A binder for this site on an ABM domain-containing protein from Actinomycetota has to handle two kinds of chemistry. Arginines and glutamates give up their water reluctantly unless offered polar partners, while a neighboring proline and phenylalanine present a nonpolar surface.

Target: MTGDPTPTTAEGTGGSGTSRARVLIYTAAPSGEPGAVEAAYHQISRDLAGTPGLLGNELLRAADDPAAFVVMSEWESLAAFRSWEEGAAHRGTTAPLRRYQRAPGGRPFGIYEVTAAY

Starting design, a 73-residue helical minibinder: LKKKSREELKREHLEEGYRLIEYFVKQGVSASMAKDYFLEQVAQHPEVFTEEEKREAVRGLKESFDRKKRRLQ

Predicted starting complex, target first:
């Protein structure tokens, strides 16, 4: 009996066989426009529903700045994110958020692979 | 507190855009995503860029992005 049914790590999710990815978009609501980022986030999230490889997204408010947010999406893989990002629909779907995008520390977004989880 | 000229502000915005090109290429984003970012950044400053200057700025930044991407592939 060779049955060790527990492979080493990070397998068996939708057949991609690669690490999941997280994409962070840094945003801020302009002075005098409270709720602007939230409204844009809800709009793009409705349009993203059903996107192949998208596992979900969250809107995070910065603990030290109530006007600053991160839109964090999770993808089955980097390849899934890149396929969507390179596709024709990406530009129109994300347009409502673009005017609120900021570059704290000189970086307007971050793209990460999940290498460990508990 | 000194007031910057329109030309100084334009130069600063362009320098920031050119500084980001290597980062964008290393992140592996598409040319479309980079172009949309640069377009939005110039569009947010109508007091700094004329319409012609916006088109020229985005063209230059995108061309530089495309050149850098080719070198790193």
């Amino acid at each position: 009996m060779t049955g060790d049914p527990t492979p080493t790590t990070a397998e068996g999710t939708g057949g991609s066989g690669t690490s999941r990815a997280r994409v962070l978009i840094y945003t801020a609501a302009p002075s005098g426009e409270p709720g602007a980022v939230e409204a844009a986030y809800h709009q793009i999230s409705r349009d993203l529903a059903g996107t192949p490889g998208l596992l979900g997204n969250e809107l995070l408010r910065a603990a030290d700045d109530p006007a600053a947010f991160v839109v964090m999406s999770e993808w089955e893989s980097l390849a899934a994110f890149r396929s969507w990002e390179e596709g024709a629909a990406h530009r129109g779907t994300t347009a409502p958020l673009r005017r609120y995008q900021r570059a704290p520390g000189g970086r307007p977004f971050g793209i990460y692979e999940v290498t460990a989880a508990y | 507190l000194k007031k910057k000229s329109r030309e100084e502000l334009k130069r600063e915005h362009l320098e920031e855009g050119y500084r980001l090109i290597e980062y964008f290429v290393k992140q592996g984003v598409s040319a479309s995503m980079a172009k949309d970012y640069f377009l939005e950044q110039v569009a947010q400053h109508p007091e700094v860029f004329t319409e012609e200057e916006k088109r020229e700025a985005v063209r230059g930044l995108k061309e530089s992005f495309d050149r850098k991407k080719r070198r790193l592939q």

Every structure here is computed, and so is every verdict on binding; nothing is measured. Each mutant is compared with the working design, the best so far. Residues belong to the binder unless marked as the target's.

## F24Y + K35L

F24 in helix 1 rests against target P108 and F109, while K35 in helix 2 has no lasting target contact. What happens with tyrosine and leucine in their places?

Prediction: The modelled interaction gets stronger, and both swaps are kept. Y24 retains the packing and hydrogen-bonds to the backbone of target F109, a bond Y23 gives up. V29 and M33 reach target F81, while L35 stays off the interface. Neither swap can be credited alone.

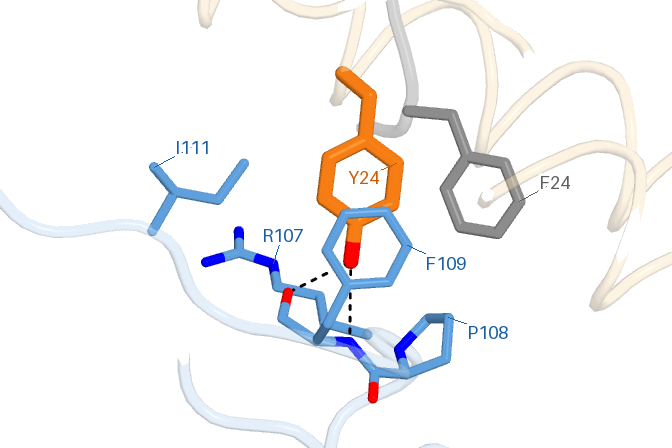
F24Y beside target R107, P108, F109 and I111, with the old side chain gray, the new one orange and target residues blue. Each close-up shows one of several predicted models, with close polar atoms joined by dashes; only those that persist from model to model count as bonds in the text.

## I21V

Does it matter if I21, a helix 1 residue with no regular target partner, shrinks to valine?

Prediction: This mutant is a poorer predicted binder, so I21 stays. Valine makes no contact either, leaving the interface with no explanation to offer.

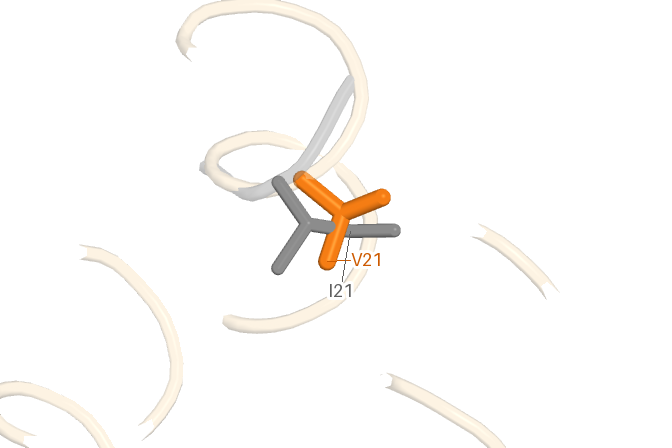
I21V, with no target residue close enough to draw.

## A34F

A34 in helix 2 only grazes target F109. What does a bulky phenylalanine do here?

Prediction: It scores above the working design and is carried forward. F34 has no steady target contact, but Y23 and Q27 return to target F109, and Y23 takes back the backbone hydrogen bond from Y24. The ring may work indirectly, adjusting how the binder's helices pack.

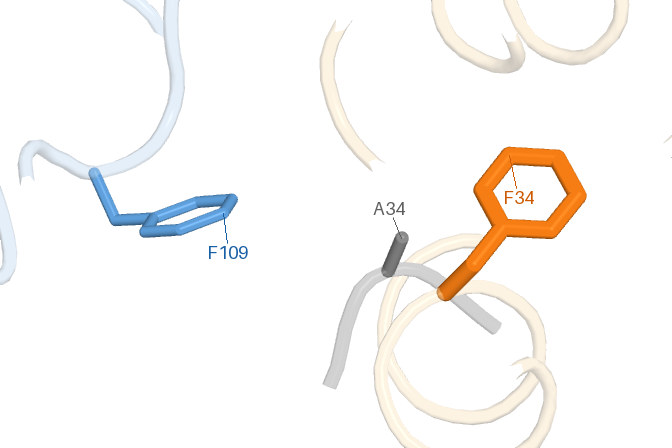
A34F near target F109.

## I21V alongside F34

I21 still sits off the interface. How does valine fare now that F34 is present?

Prediction: The two designs score about level, and I21 stays. Valine again lacks a target partner. Perhaps the bulk of F34 makes a lost methyl group easier to tolerate.

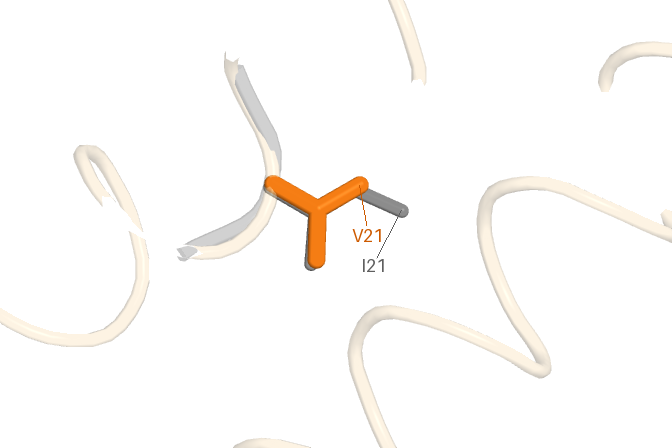
I21V, with no target residue within drawing range.

## Y37L

Y37 in helix 2 lies against target Q101 and P108. Can leucine stand in?

Prediction: The modelled interaction gets much weaker. No reliable pose emerges, so the idea that leucine lacks the ring's reach and flat face remains an inference.

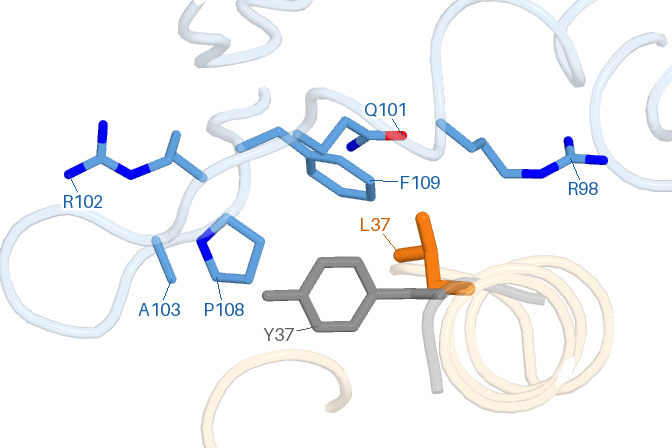
Y37L among target R98, Q101, R102, A103, P108 and F109.

## Q44M

Q44 in helix 2 hydrogen-bonds to the backbone of target R99. What if it becomes methionine?

Prediction: The mutant scores below the working design. M44 merely brushes target R99 and R102. It is similar in length to glutamine but cannot donate a side-chain hydrogen bond, which probably explains the drop.

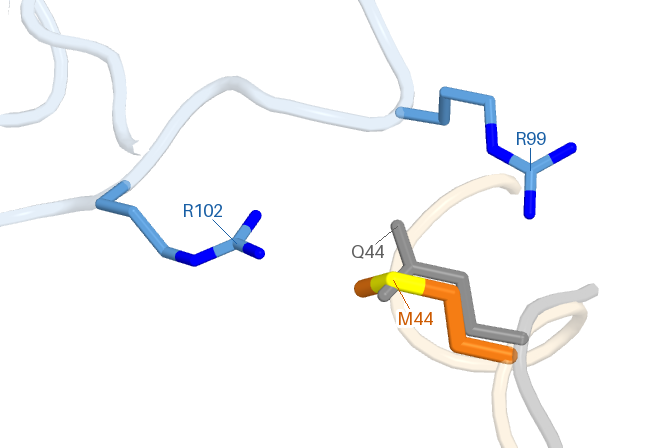
Q44M beside target R99 and R102.

## Y24F + Y37W

Y24 touches target P108 and F109, and Y37 touches target Q101 and P108. How do different rings perform?

Prediction: The pair makes a far poorer predicted binder. F24 keeps its partners, but W37 loses target Q101, and L20 comes away from target P108. Tryptophan may fit awkwardly, though this mutant cannot separate the swaps.

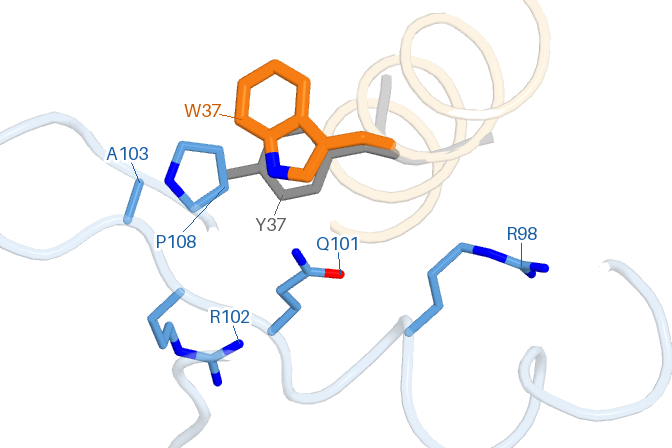
Y37W among target R98, Q101, R102, A103 and P108.

## D36L

D36 in helix 2 forms a salt bridge with target R91 and leans on target R98. Will leucine, similarly branched but nonpolar, serve?

Prediction: It scores far below the working design. L36 touches both arginines, but the salt bridge is gone, and Y23 and Q27 leave target F109. This positive patch seems to call for a countercharge.

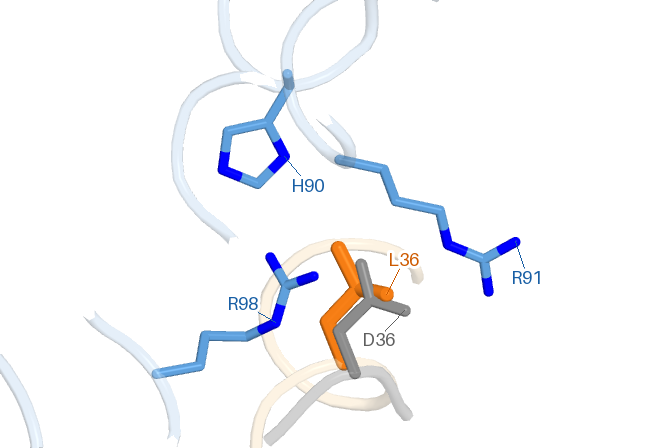
D36L facing target H90, R91 and R98.

## Q27D

Q27, at the end of helix 1, contacts target F109 and hydrogen-bonds through its backbone to target R82. What does aspartate change?

Prediction: The result is a much poorer predicted binder, with no dependable pose to inspect. A shorter, charged side chain may be ill suited to lying beside a phenyl ring.

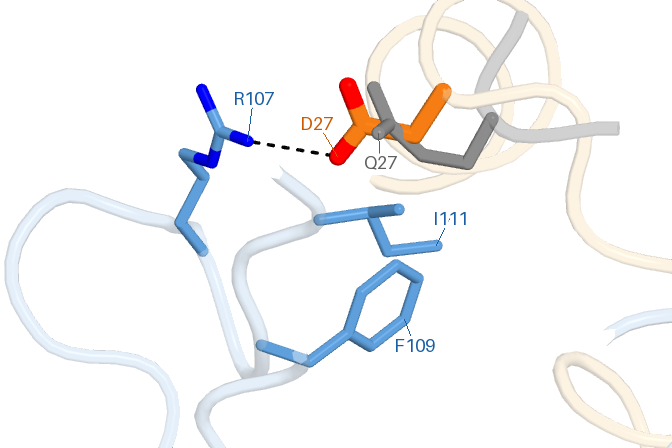
Q27D near target R107, F109 and I111.

## L20S + S30K

L20 in helix 1 sits against target P108. S30, in the following loop, hydrogen-bonds to target E85 through both backbone and side chain. What comes of serine and lysine here?

Prediction: The modelled interaction gets far weaker. S20 loses hold of the target, K30 trades the hydrogen bonds for contact with target E86, and M33 leaves target E85. Lost nonpolar packing, lost hydrogen bonding or both could be responsible.

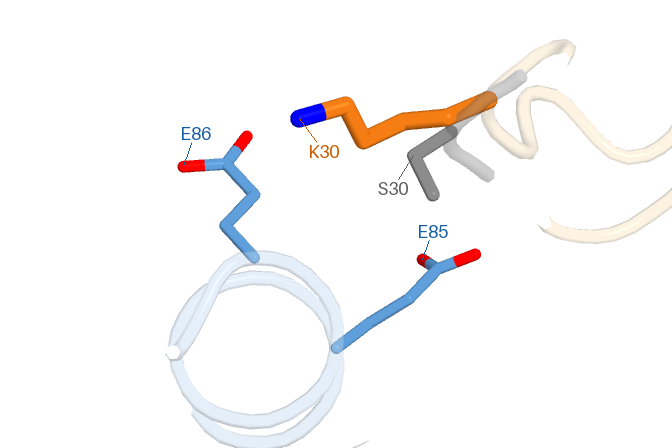
S30K beside target E85 and E86.

## Y24L

Y24 spans target P108 and F109. Does leucine cover the same ground?

Prediction: This mutant falls far below the working design. L24 keeps only target F109, which Y23 and Q27 both leave. A short, branched side chain probably cannot cover the patch as a ring does.

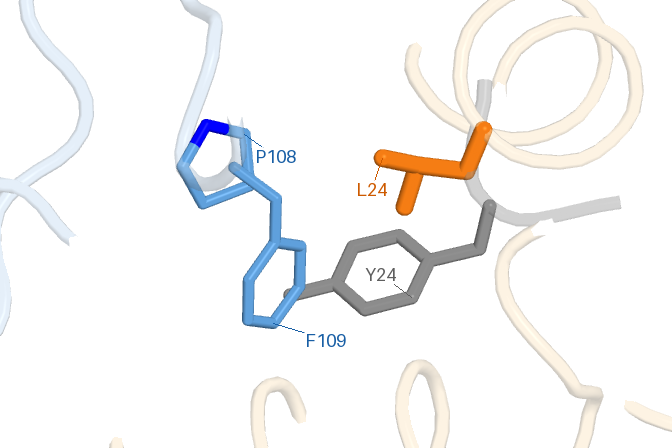
Y24L against target P108 and F109.

## Y23W

Y23 in helix 1 lies along target R107 and F109, hydrogen-bonding to the latter's backbone. How does tryptophan compare?

Prediction: The modelled interaction is essentially unchanged, and Y23 stays. W23 keeps both packing partners without the hydrogen bond, while L20 slips off target P108 and V29 off target F109. The larger ring may offset those losses.

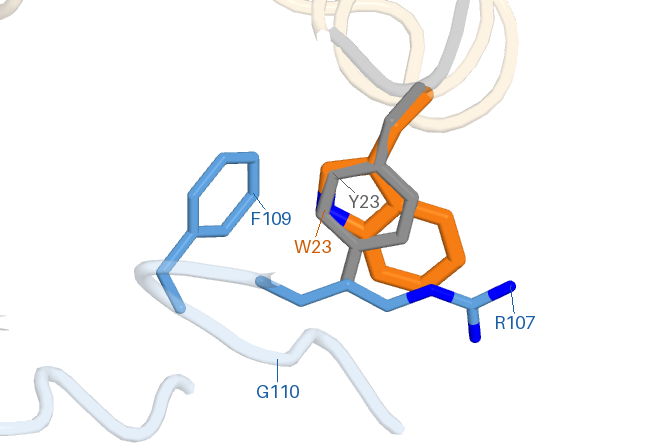
Y23W beside target R107, F109 and G110.

## E47G

E47, in the loop after helix 2, makes no sustained contact with the target. What happens when glycine replaces it?

Prediction: The mutant is a better predicted binder and becomes the working design. G47 is also off the interface, but R19 in helix 1 now meets target G106. A more flexible loop might let the helices settle differently, though the contacts do not establish a cause.

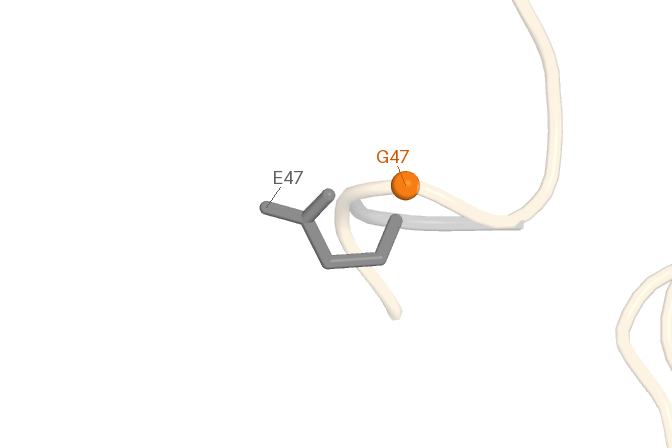
E47G, with no target residue near enough to show.

## R59K

R59 in helix 3 has no steady target partner. Does lysine make a difference?

Prediction: It scores about the same, so R59 stays. K59 keeps the positive charge and likewise remains off the interface, consistent with a neutral swap.

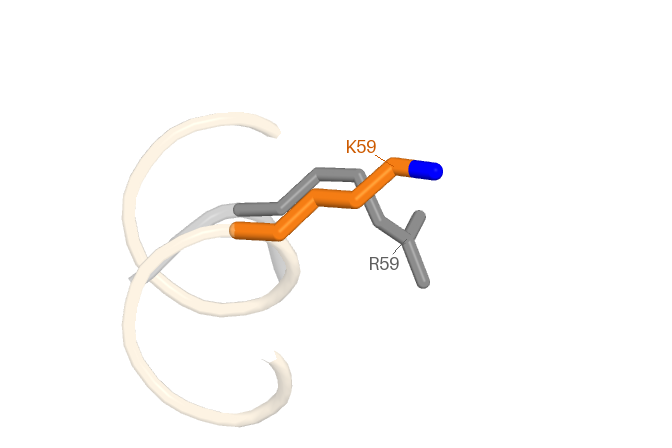
R59K, with no target residue in range.

## Y24M

Can flexible methionine take over from Y24 on target P108 and F109?

Prediction: The modelled interaction becomes much weaker. M24 touches both residues, yet Q27 loses target F109, and R19 loses its packing and backbone hydrogen bond at target G106. Together with Y24L, this suggests that a rigid ring helps position its neighbors.

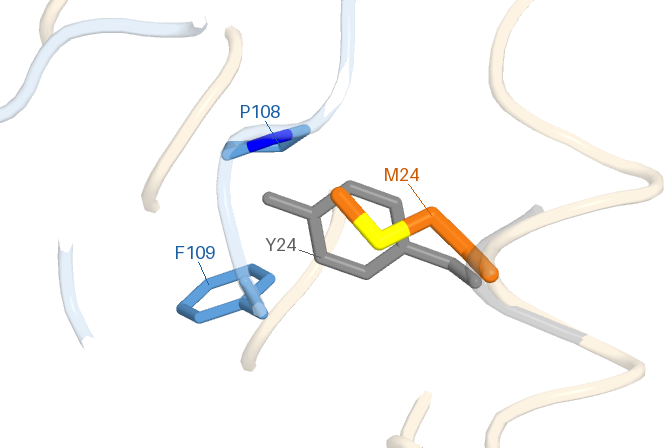
Y24M against target P108 and F109.

## S32N + Y37W

In helix 2, S32 touches target R91, while Y37 meets target Q101 and P108. What if both grow, to asparagine and tryptophan?

Prediction: The mutant scores far below the working design. Both new residues keep the old partners, although R19 detaches from target G106. Extra bulk may shift the binder, but the contacts do not reveal which swap matters.

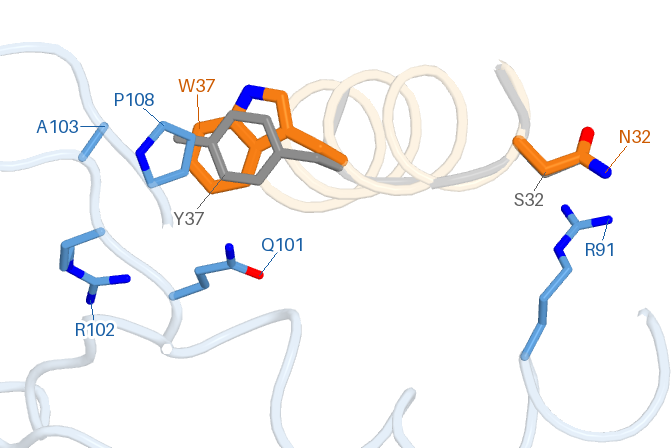
S32N + Y37W with target R91, Q101, R102, A103 and P108.

## L20F

L20 rests on target P108. What does phenylalanine's larger surface bring?

Prediction: It gives a much poorer predicted binder. F20 keeps target P108 and adds target A103 and G106, while R19 loses its hold on that glycine. The ring may crowd this target loop, so added contact need not mean better fit.

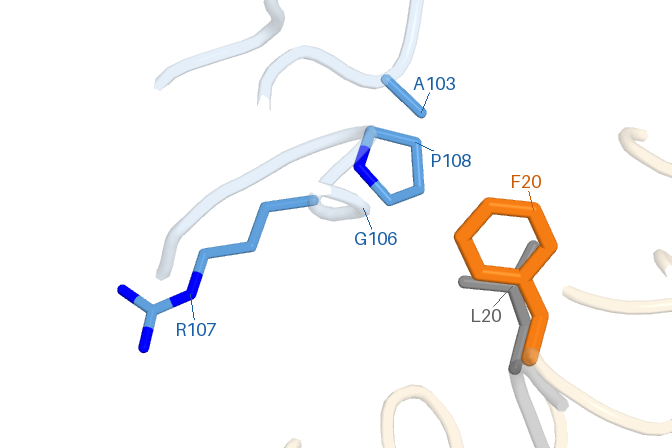
L20F among target A103, G106, R107 and P108.

## Y37W

Y37 still contacts target Q101 and P108. How does tryptophan fare with no accompanying swap?

Prediction: The modelled interaction gets far weaker. W37 only skims target R98 and Q101, and R19 leaves target G106. This swap alone could account for the drops in both pairs containing it. Since leucine also fares badly, the position seems to suit tyrosine's particular size and shape.

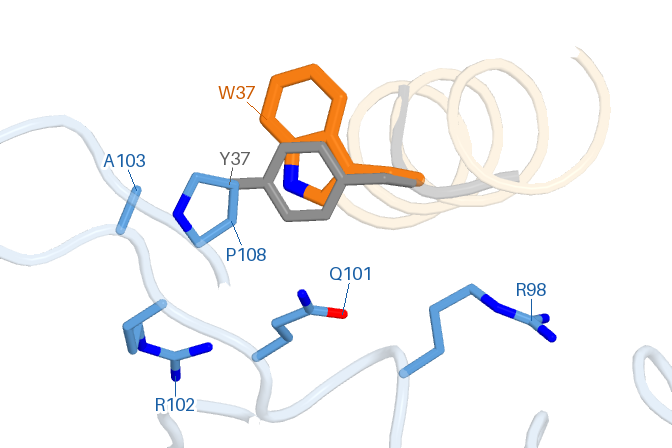
Y37W near target R98, Q101, R102, A103 and P108.

## What this target wants

The best design overall carries F24Y + A34F + K35L + E47G. It is a far better predicted binder than the start, and its interface is modelled with confidence.

Final design: LKKKSREELKREHLEEGYRLIEYYVKQGVSASMFLDYFLEQVAQHPGVFTEEEKREAVRGLKESFDRKKRRLQ

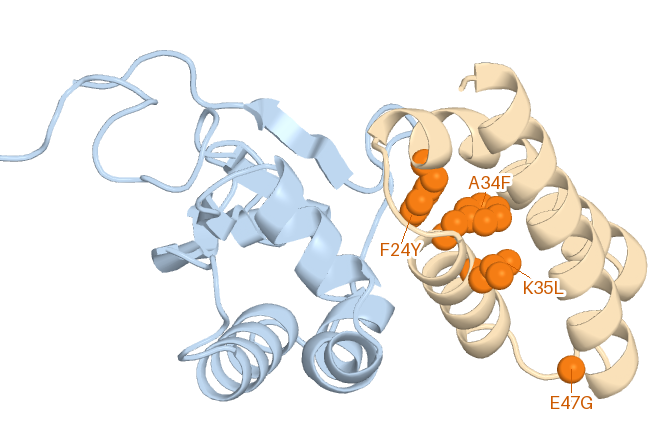
The final complex, with the target pale blue, the binder pale orange and side chains that differ from the start as orange spheres.

The predictions favor a closely fitted cover over target P108 and F109, built from L20, Y23, Y24, Q27, V29, M33 and Y37. Tyrosine is the preferred residue among those tried at 24 and 37, while 23 also accepts tryptophan. Position 20 does best with medium-sized leucine, and 27 with neutral glutamine.

Around that patch, they favor matched polar partners: acidic D36 for target R91 and R98, and the Q44 amide for the backbone of target R99. S30 hydrogen-bonds to target E85, though it is never varied alone. Away from the interface, F34 and G47 improve predicted binding, apparently indirectly.

The predictions argue against nonaromatic side chains at 24, leucine or tryptophan at 37, phenylalanine at 20, aspartate at 27, and nonpolar replacements at 36 or 44.